# Mutational analysis of a minibinder against a MarR-type protein

The target was an HTH marR-type domain-containing protein from Levilactobacillus.

Target sequence: MTQPENTQISHLMRQIMRKKQQLIHQHLKPFGEITAHQIMALSYINQHPGAIQQDLVTLTQRRAPTVSVMLKRFERDNLIVRKIPSDNNRNKEITLTEHGQEIVRSFQQATTATDELAIADFTPTQTAQLIALLTQMNQHLDV

Starting binder sequence: DDDFFDDDDELTPEQMRAMLKAFAKMNEKRFGKKSKEFFKDAEAAYPLGPQSFYYYLTEFLNSN

Here is the predicted structure of the unmutated complex.
């Protein structure tokens, strides 16, 4: 391996990560102005149906009014519903609508599709070899 | 690129670490032996910008 080839590997790793991020963003454009922070919040709700506003305040480290505005926007856009359990007046429980779930699934699909595209013509042997070499590089940098 | 993430606020290192601690606590059934790797990977995504950091956390939430 010459010096230019070592530099080339580092450059390609940066370019691949940047391109993946851009492709994921493009895939999500049909859902409008949903930011990465908002997708994280929706994904959290998807994994924890019945979460309350305080859970999102804790998760996001934002002030309660900021989270309240975000949740009102999600509700307006039919991404969540908020419900007081029949015996509980204290906290509204938050769940995703089907449209909210579609956004989370679309992020999952975007990441899968982008990863598959990057290696589209690789054989299983080539993919296994690439994983092994990247794993070795990662281990060499454990200091 | 900045236009796509207008409400993605810049996180200080202290805010980032607070989010990761809260995230780990809220997901502790999933962490087990992998909490060190989660923090390392999340901290590596932080300097790449807020979009990369949030996308990493989202991918973690969606993995099993």

All structures and binding effects were computed, not measured, and may be mistaken.

## Helix 3 and the N-terminal loop

The predicted consequence of the first mutation, Q51R, was stronger binding. In binder helix 3, Q51 had hydrogen-bonded to target Q21 and rested against target A36. Arginine gave up that bond, kept the A36 contact and reached target H25, which suggested that a longer side chain suited this site. This candidate became the parent sequence.

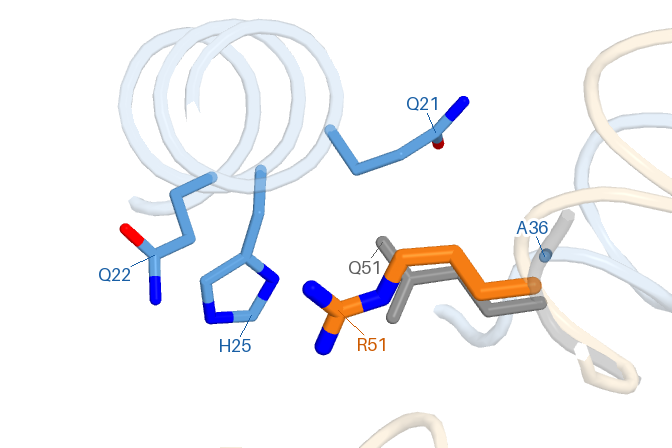
Q51R beside target Q21, Q22, H25 and A36, with the old side chain in gray, the new one in orange and target residues in blue. Throughout, dashed lines are the polar contacts of just the one model drawn; the text counts only contacts that most of the models share.

In silico, F4M/L11A/Y55L lowered affinity for the target. In the binder's loop, F4 had lacked a steady partner and L11 had only grazed target R62, whereas Y55 in helix 3 had lain against target Q21, I24, A36 and F107. The candidate could not be placed reliably on the target. Loss of the tyrosine ring was a plausible cause, although the mutations were not separated. The parent sequence was kept.

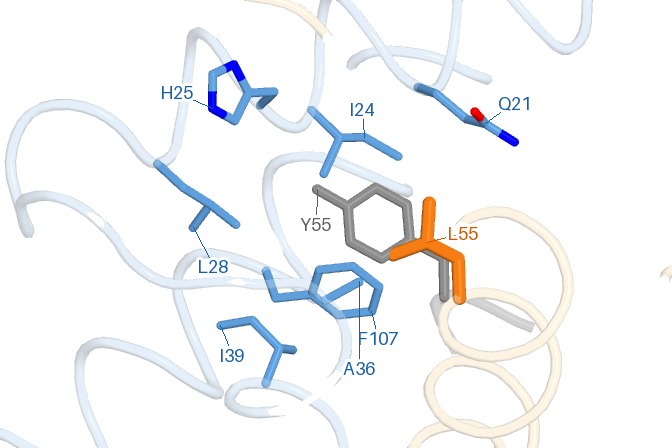
Y55L with target Q21, I24, H25, L28, A36, I39 and F107.

The modeled complex suggested that L61I left binding about the same as for the parent sequence. Binder L61, in helix 3, had contacted target S43 and Y44 and made a backbone hydrogen bond to target Q47. Isoleucine touched all three without that bond, and binder T58 gained contact with target M40. An aliphatic residue of equal size thus appeared acceptable, but leucine was retained.

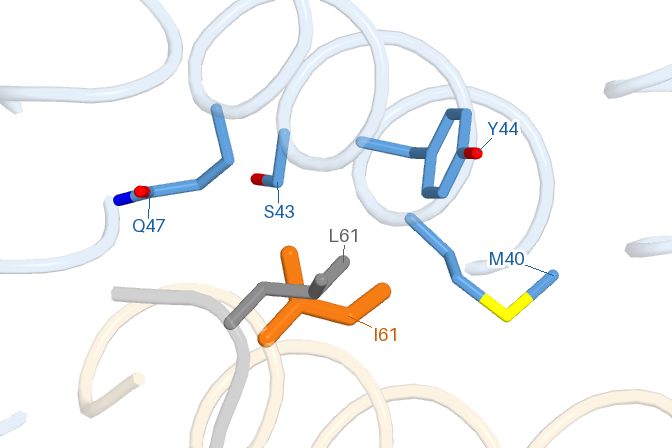
L61I with target M40, S43, Y44 and Q47.

In terms of predicted binding, F4Q was neither a gain nor a loss. Neither residue at this binder loop position held a steady contact with the target, which probably explained why a polar side chain could replace an aromatic one. The mutation was not carried forward.

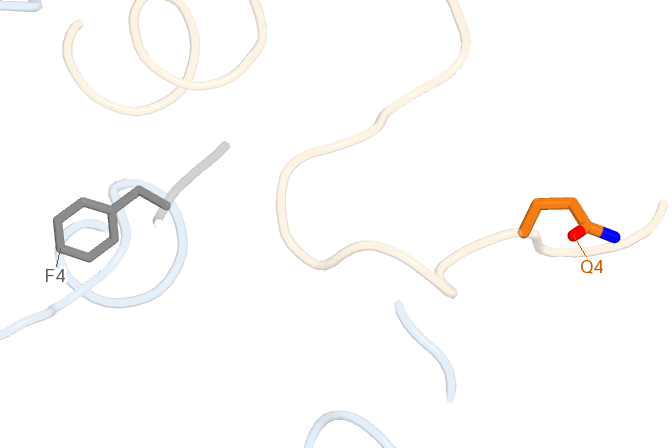
F4Q, with the old binder laid onto the new pose and no target residue close enough to draw.

Under S52A, computed binding was better. Both serine and alanine at this helix 3 position only brushed target Q21, and binder D7 lost its contact with target T35, so the contacts did not explain the gain. Alanine's greater preference for helices may have contributed. S52A joined Q51R in the parent sequence.

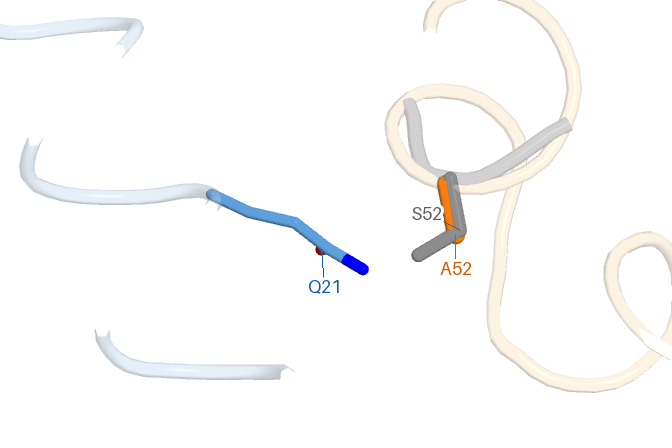
S52A with target Q21.

Y55K resulted in much weaker predicted binding. The binder's tyrosine had covered a largely nonpolar patch formed by target I24, A36 and F107, next to Q21, and with lysine no dependable binding arrangement emerged. A flexible, charged side chain was probably a poor substitute for a broad ring on this surface. The candidate was set aside.

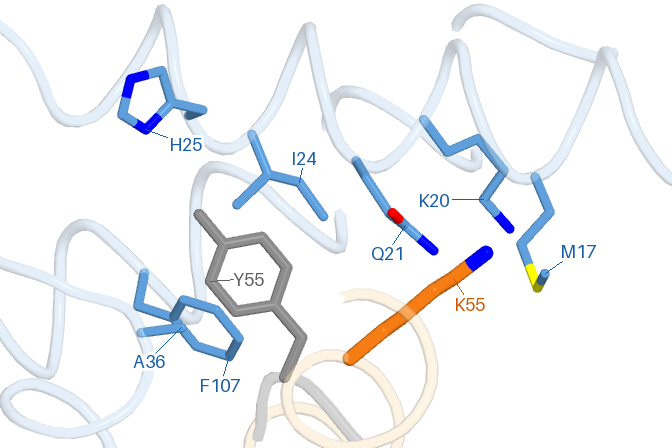
Y55K laid onto the earlier design's pose, with target M17, K20, Q21, I24, H25, A36 and F107.

## The binding face of helices 1 and 3

In silico, F31V/T58A/E59D raised affinity. Binder position 31, in helix 1, had no steady target contact before or after. In helix 3, T58 had hydrogen-bonded to the backbone of target M40 and touched target F107, while alanine nestled against target I39, M40 and F107. Shortening binder E59 to aspartate kept the contact with target F107 but not with T111.

Elsewhere, binder L11, M19 and R51 gained contacts with target R62, T60 and A36, respectively, and binder Y55 lost target Q21. A closer fit of the small alanine against nonpolar residues was one possible explanation, but no mutation could be credited alone. All three entered the parent sequence.

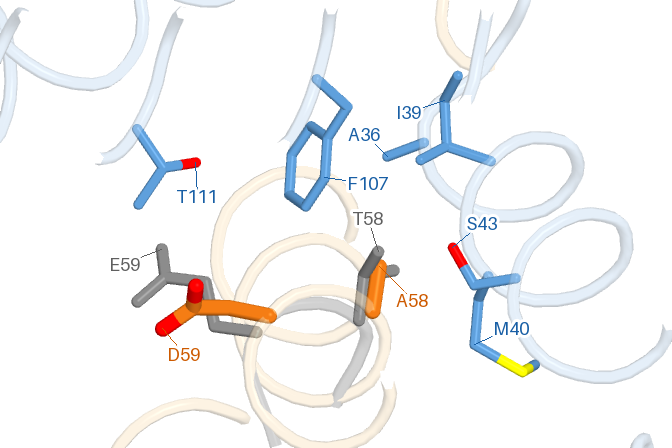
T58A/E59D with target A36, I39, M40, S43, F107 and T111.

The modeled complex indicated that L61F greatly loosened binding. Phenylalanine kept the leucine's contacts with target M40, S43 and Y44 and added target H48 and L59. However, binder N27 lost contact with target Y44, and binder N62 lost its backbone hydrogen bond to target Q108. The larger ring may have wedged neighboring parts of the interface apart, so that touching more residues brought no benefit. Leucine stayed.

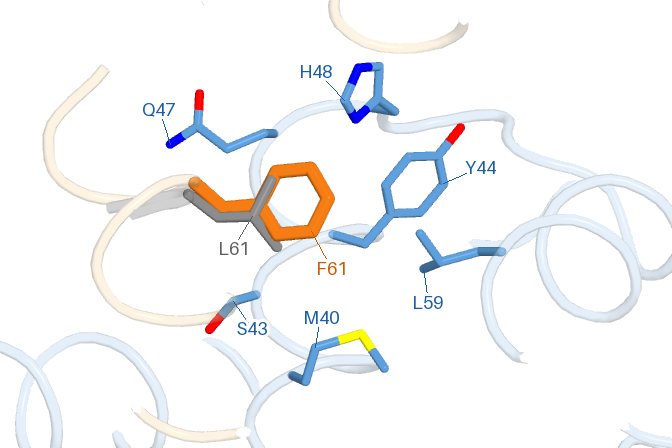
L61F with target M40, S43, Y44, Q47, H48 and L59.

For predicted binding, D6A/M19R/L57I was a large step backward. Binder loop position 6 remained without a steady partner, and position 57 still touched target M40. In helix 1, M19 had rested against target T60 and Q61; arginine kept only Q61 and brought a positive charge close to target R62. That target residue also lost its contact with binder L11 and its hydrogen bond to binder Y54. Charge repulsion was a likely contributor, though it was not tested alone, and none of the mutations was kept.

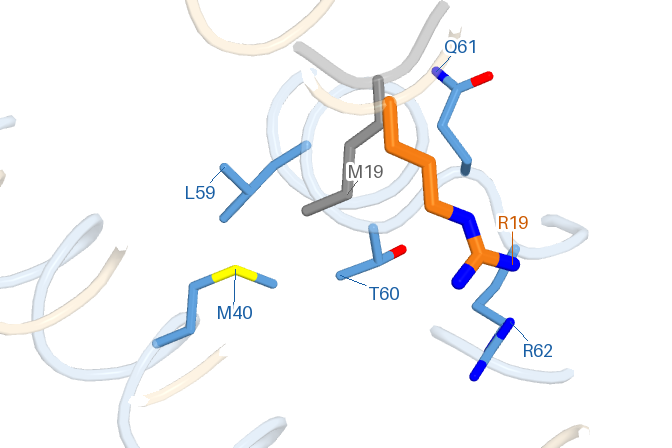
M19R with target M40, L59, T60, Q61 and R62.

With A22M/R30Q/Y55K, computed binding was far worse. In helix 1, binder A22 had touched target T58 and binder R30 had hydrogen-bonded to target Q47, while binder Y55 had covered target I24, A36 and F107. The candidate had no reliable placement. Because Y55K alone had produced a similar result, it could have accounted for the loss, and little was learned about the other two mutations. The parent sequence was unchanged.

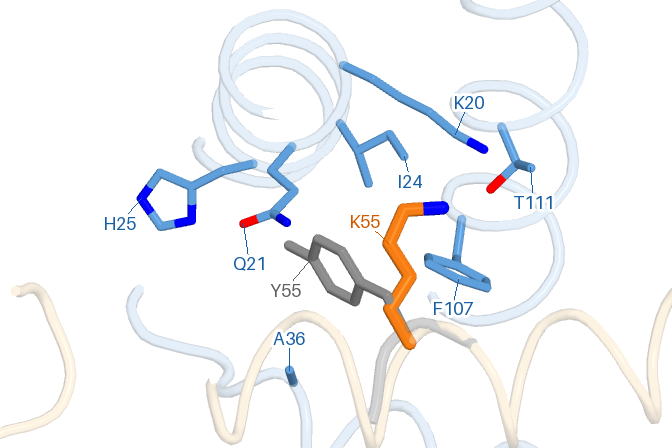
Y55K laid onto the earlier design's pose, with target K20, Q21, I24, H25, A36, F107 and T111.

The predicted effect of L11W/R30Y was weaker binding. Tryptophan in the binder's loop kept the leucine's contact with target R62, and tyrosine in helix 1 hydrogen-bonded to target Q47 as arginine had. Binder Y55 also regained target Q21. These contacts offered no explanation for the decline, and the pair was dropped.

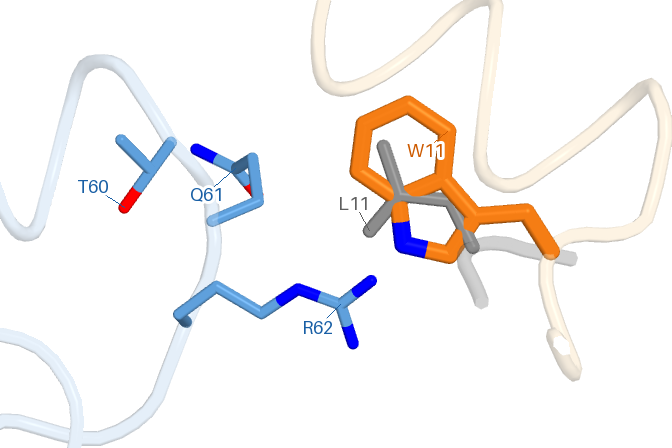
L11W with target T60, Q61 and R62.

In silico, M26L/R30K increased affinity. In binder helix 1, leucine retained the methionine's contacts with target Y44, T58 and L59, lost target D55 and added a backbone hydrogen bond to target H48. Lysine only skimmed target Q47, to which arginine had been hydrogen-bonded. In the binder's loop, F5 gained contact with target T66 and D9 formed a salt bridge with target R62. The compact leucine may have fitted its mostly nonpolar neighbors better, but the two mutations were tested only together. Both were carried forward.

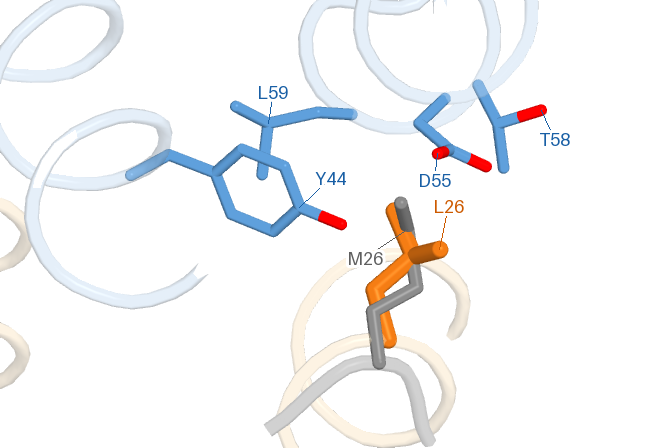
M26L with target Y44, D55, T58 and L59.

## The end of helix 3 and the middle of helix 1

The modeled complex pointed to much looser binding with L61N. Asparagine still touched target S43 and Y44, but binder L26 and N62 lost their backbone hydrogen bonds to target H48 and Q108, respectively, and binder N27 lost target Y44. A polar amide was probably costly to bury here. Together with the isoleucine and phenylalanine results, this suggested that both size and nonpolar character mattered. The parent sequence kept leucine.

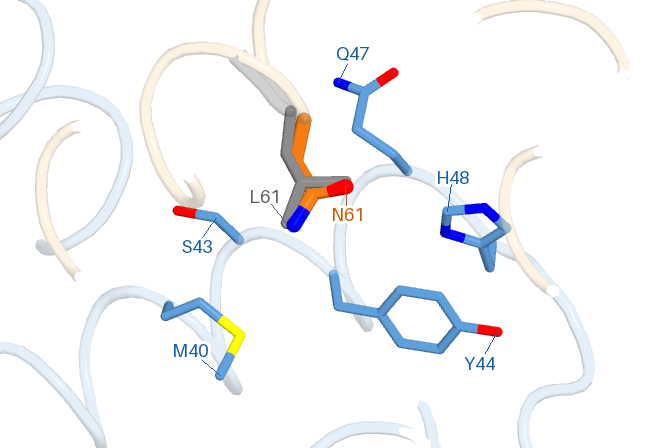
L61N with target M40, S43, Y44, Q47 and H48.

In terms of expected binding, A22Y/N62H was a major setback. In binder helix 1, tyrosine added target L59 to the alanine's contact with target T58. In helix 3, histidine hydrogen-bonded to target S43 and Q108, both already partners of the asparagine, and reached target V104. Meanwhile, binder F5 lost target T66 and M70, and binder L26 lost its bond to target H48. Added bulk at either site may have shifted the binder. Neither mutation was adopted.

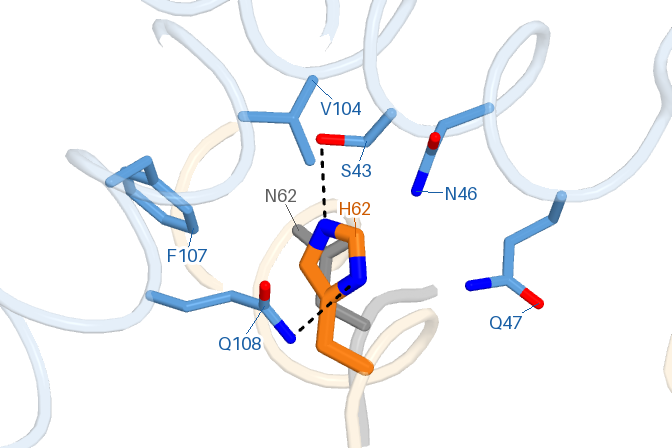
N62H with target S43, N46, Q47, V104, F107 and Q108.

Under A24L, predicted binding was worse. This helix 1 position had no steady target contact with either side chain, yet binder F5 lost its contacts with target H37, T66 and M70. The larger residue may have acted indirectly, by altering how the binder held its N-terminal loop. Alanine was retained.

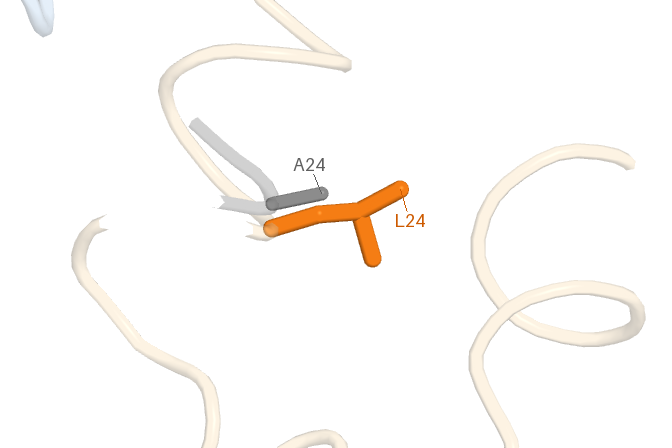
A24L, with no target residue close enough to draw.

The computed consequence of M19I was essentially preserved binding. In binder helix 1, isoleucine kept the methionine's contact with target Q61 but lost target M40. Binder A18 and A22 gained contact with target Q61, while binder F5 again lost target H37, T66 and M70. These changes may have offset one another, and they showed that losing the F5 contacts did not always lower predicted affinity. Methionine was kept.

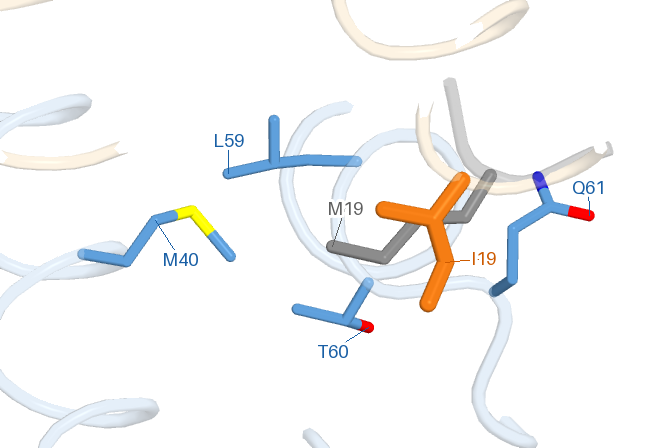
M19I with target M40, L59, T60 and Q61.

## The complete interface

The best design carried M26L/R30K/F31V/Q51R/S52A/T58A/E59D. It was predicted to bind far better than the starting binder, and its interface was modeled with confidence.

Final binder sequence: DDDFFDDDDELTPEQMRAMLKAFAKLNEKKVGKKSKEFFKDAEAAYPLGPRAFYYYLADFLNSN

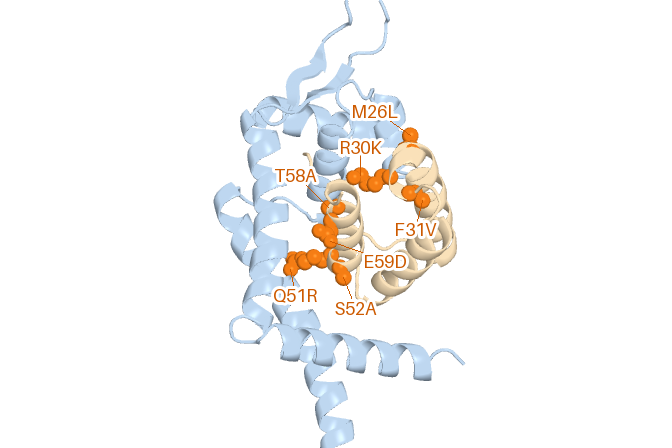
The whole final complex, with the target in pale blue, the binder in pale orange and side chains that differ from the start as orange spheres.

The predictions favored an interface carried by binder helices 1 and 3. The clearest preferences were for the aromatic Y55 against target I24, A36 and F107, and for leucine or isoleucine at binder position 61 against target S43 and Y44. A long arginine at 51 and a small alanine at 52 each helped individually. Binder A58, against target I39, M40 and F107, and binder L26, against target Y44, T58 and L59, were supported only as parts of combined mutations. Binder position 19 accepted either methionine or isoleucine. Binder F23 and Y54 also lined the interface but were never varied.

The predictions most clearly disfavored lysine at binder position 55 and a bulky ring or polar amide at 61, and they also went against leucine at 24, away from the contact surface. Less certain evidence from combined mutations argued against leucine at 55, a positive charge at 19 near target R62, and larger residues at binder positions 22 and 62.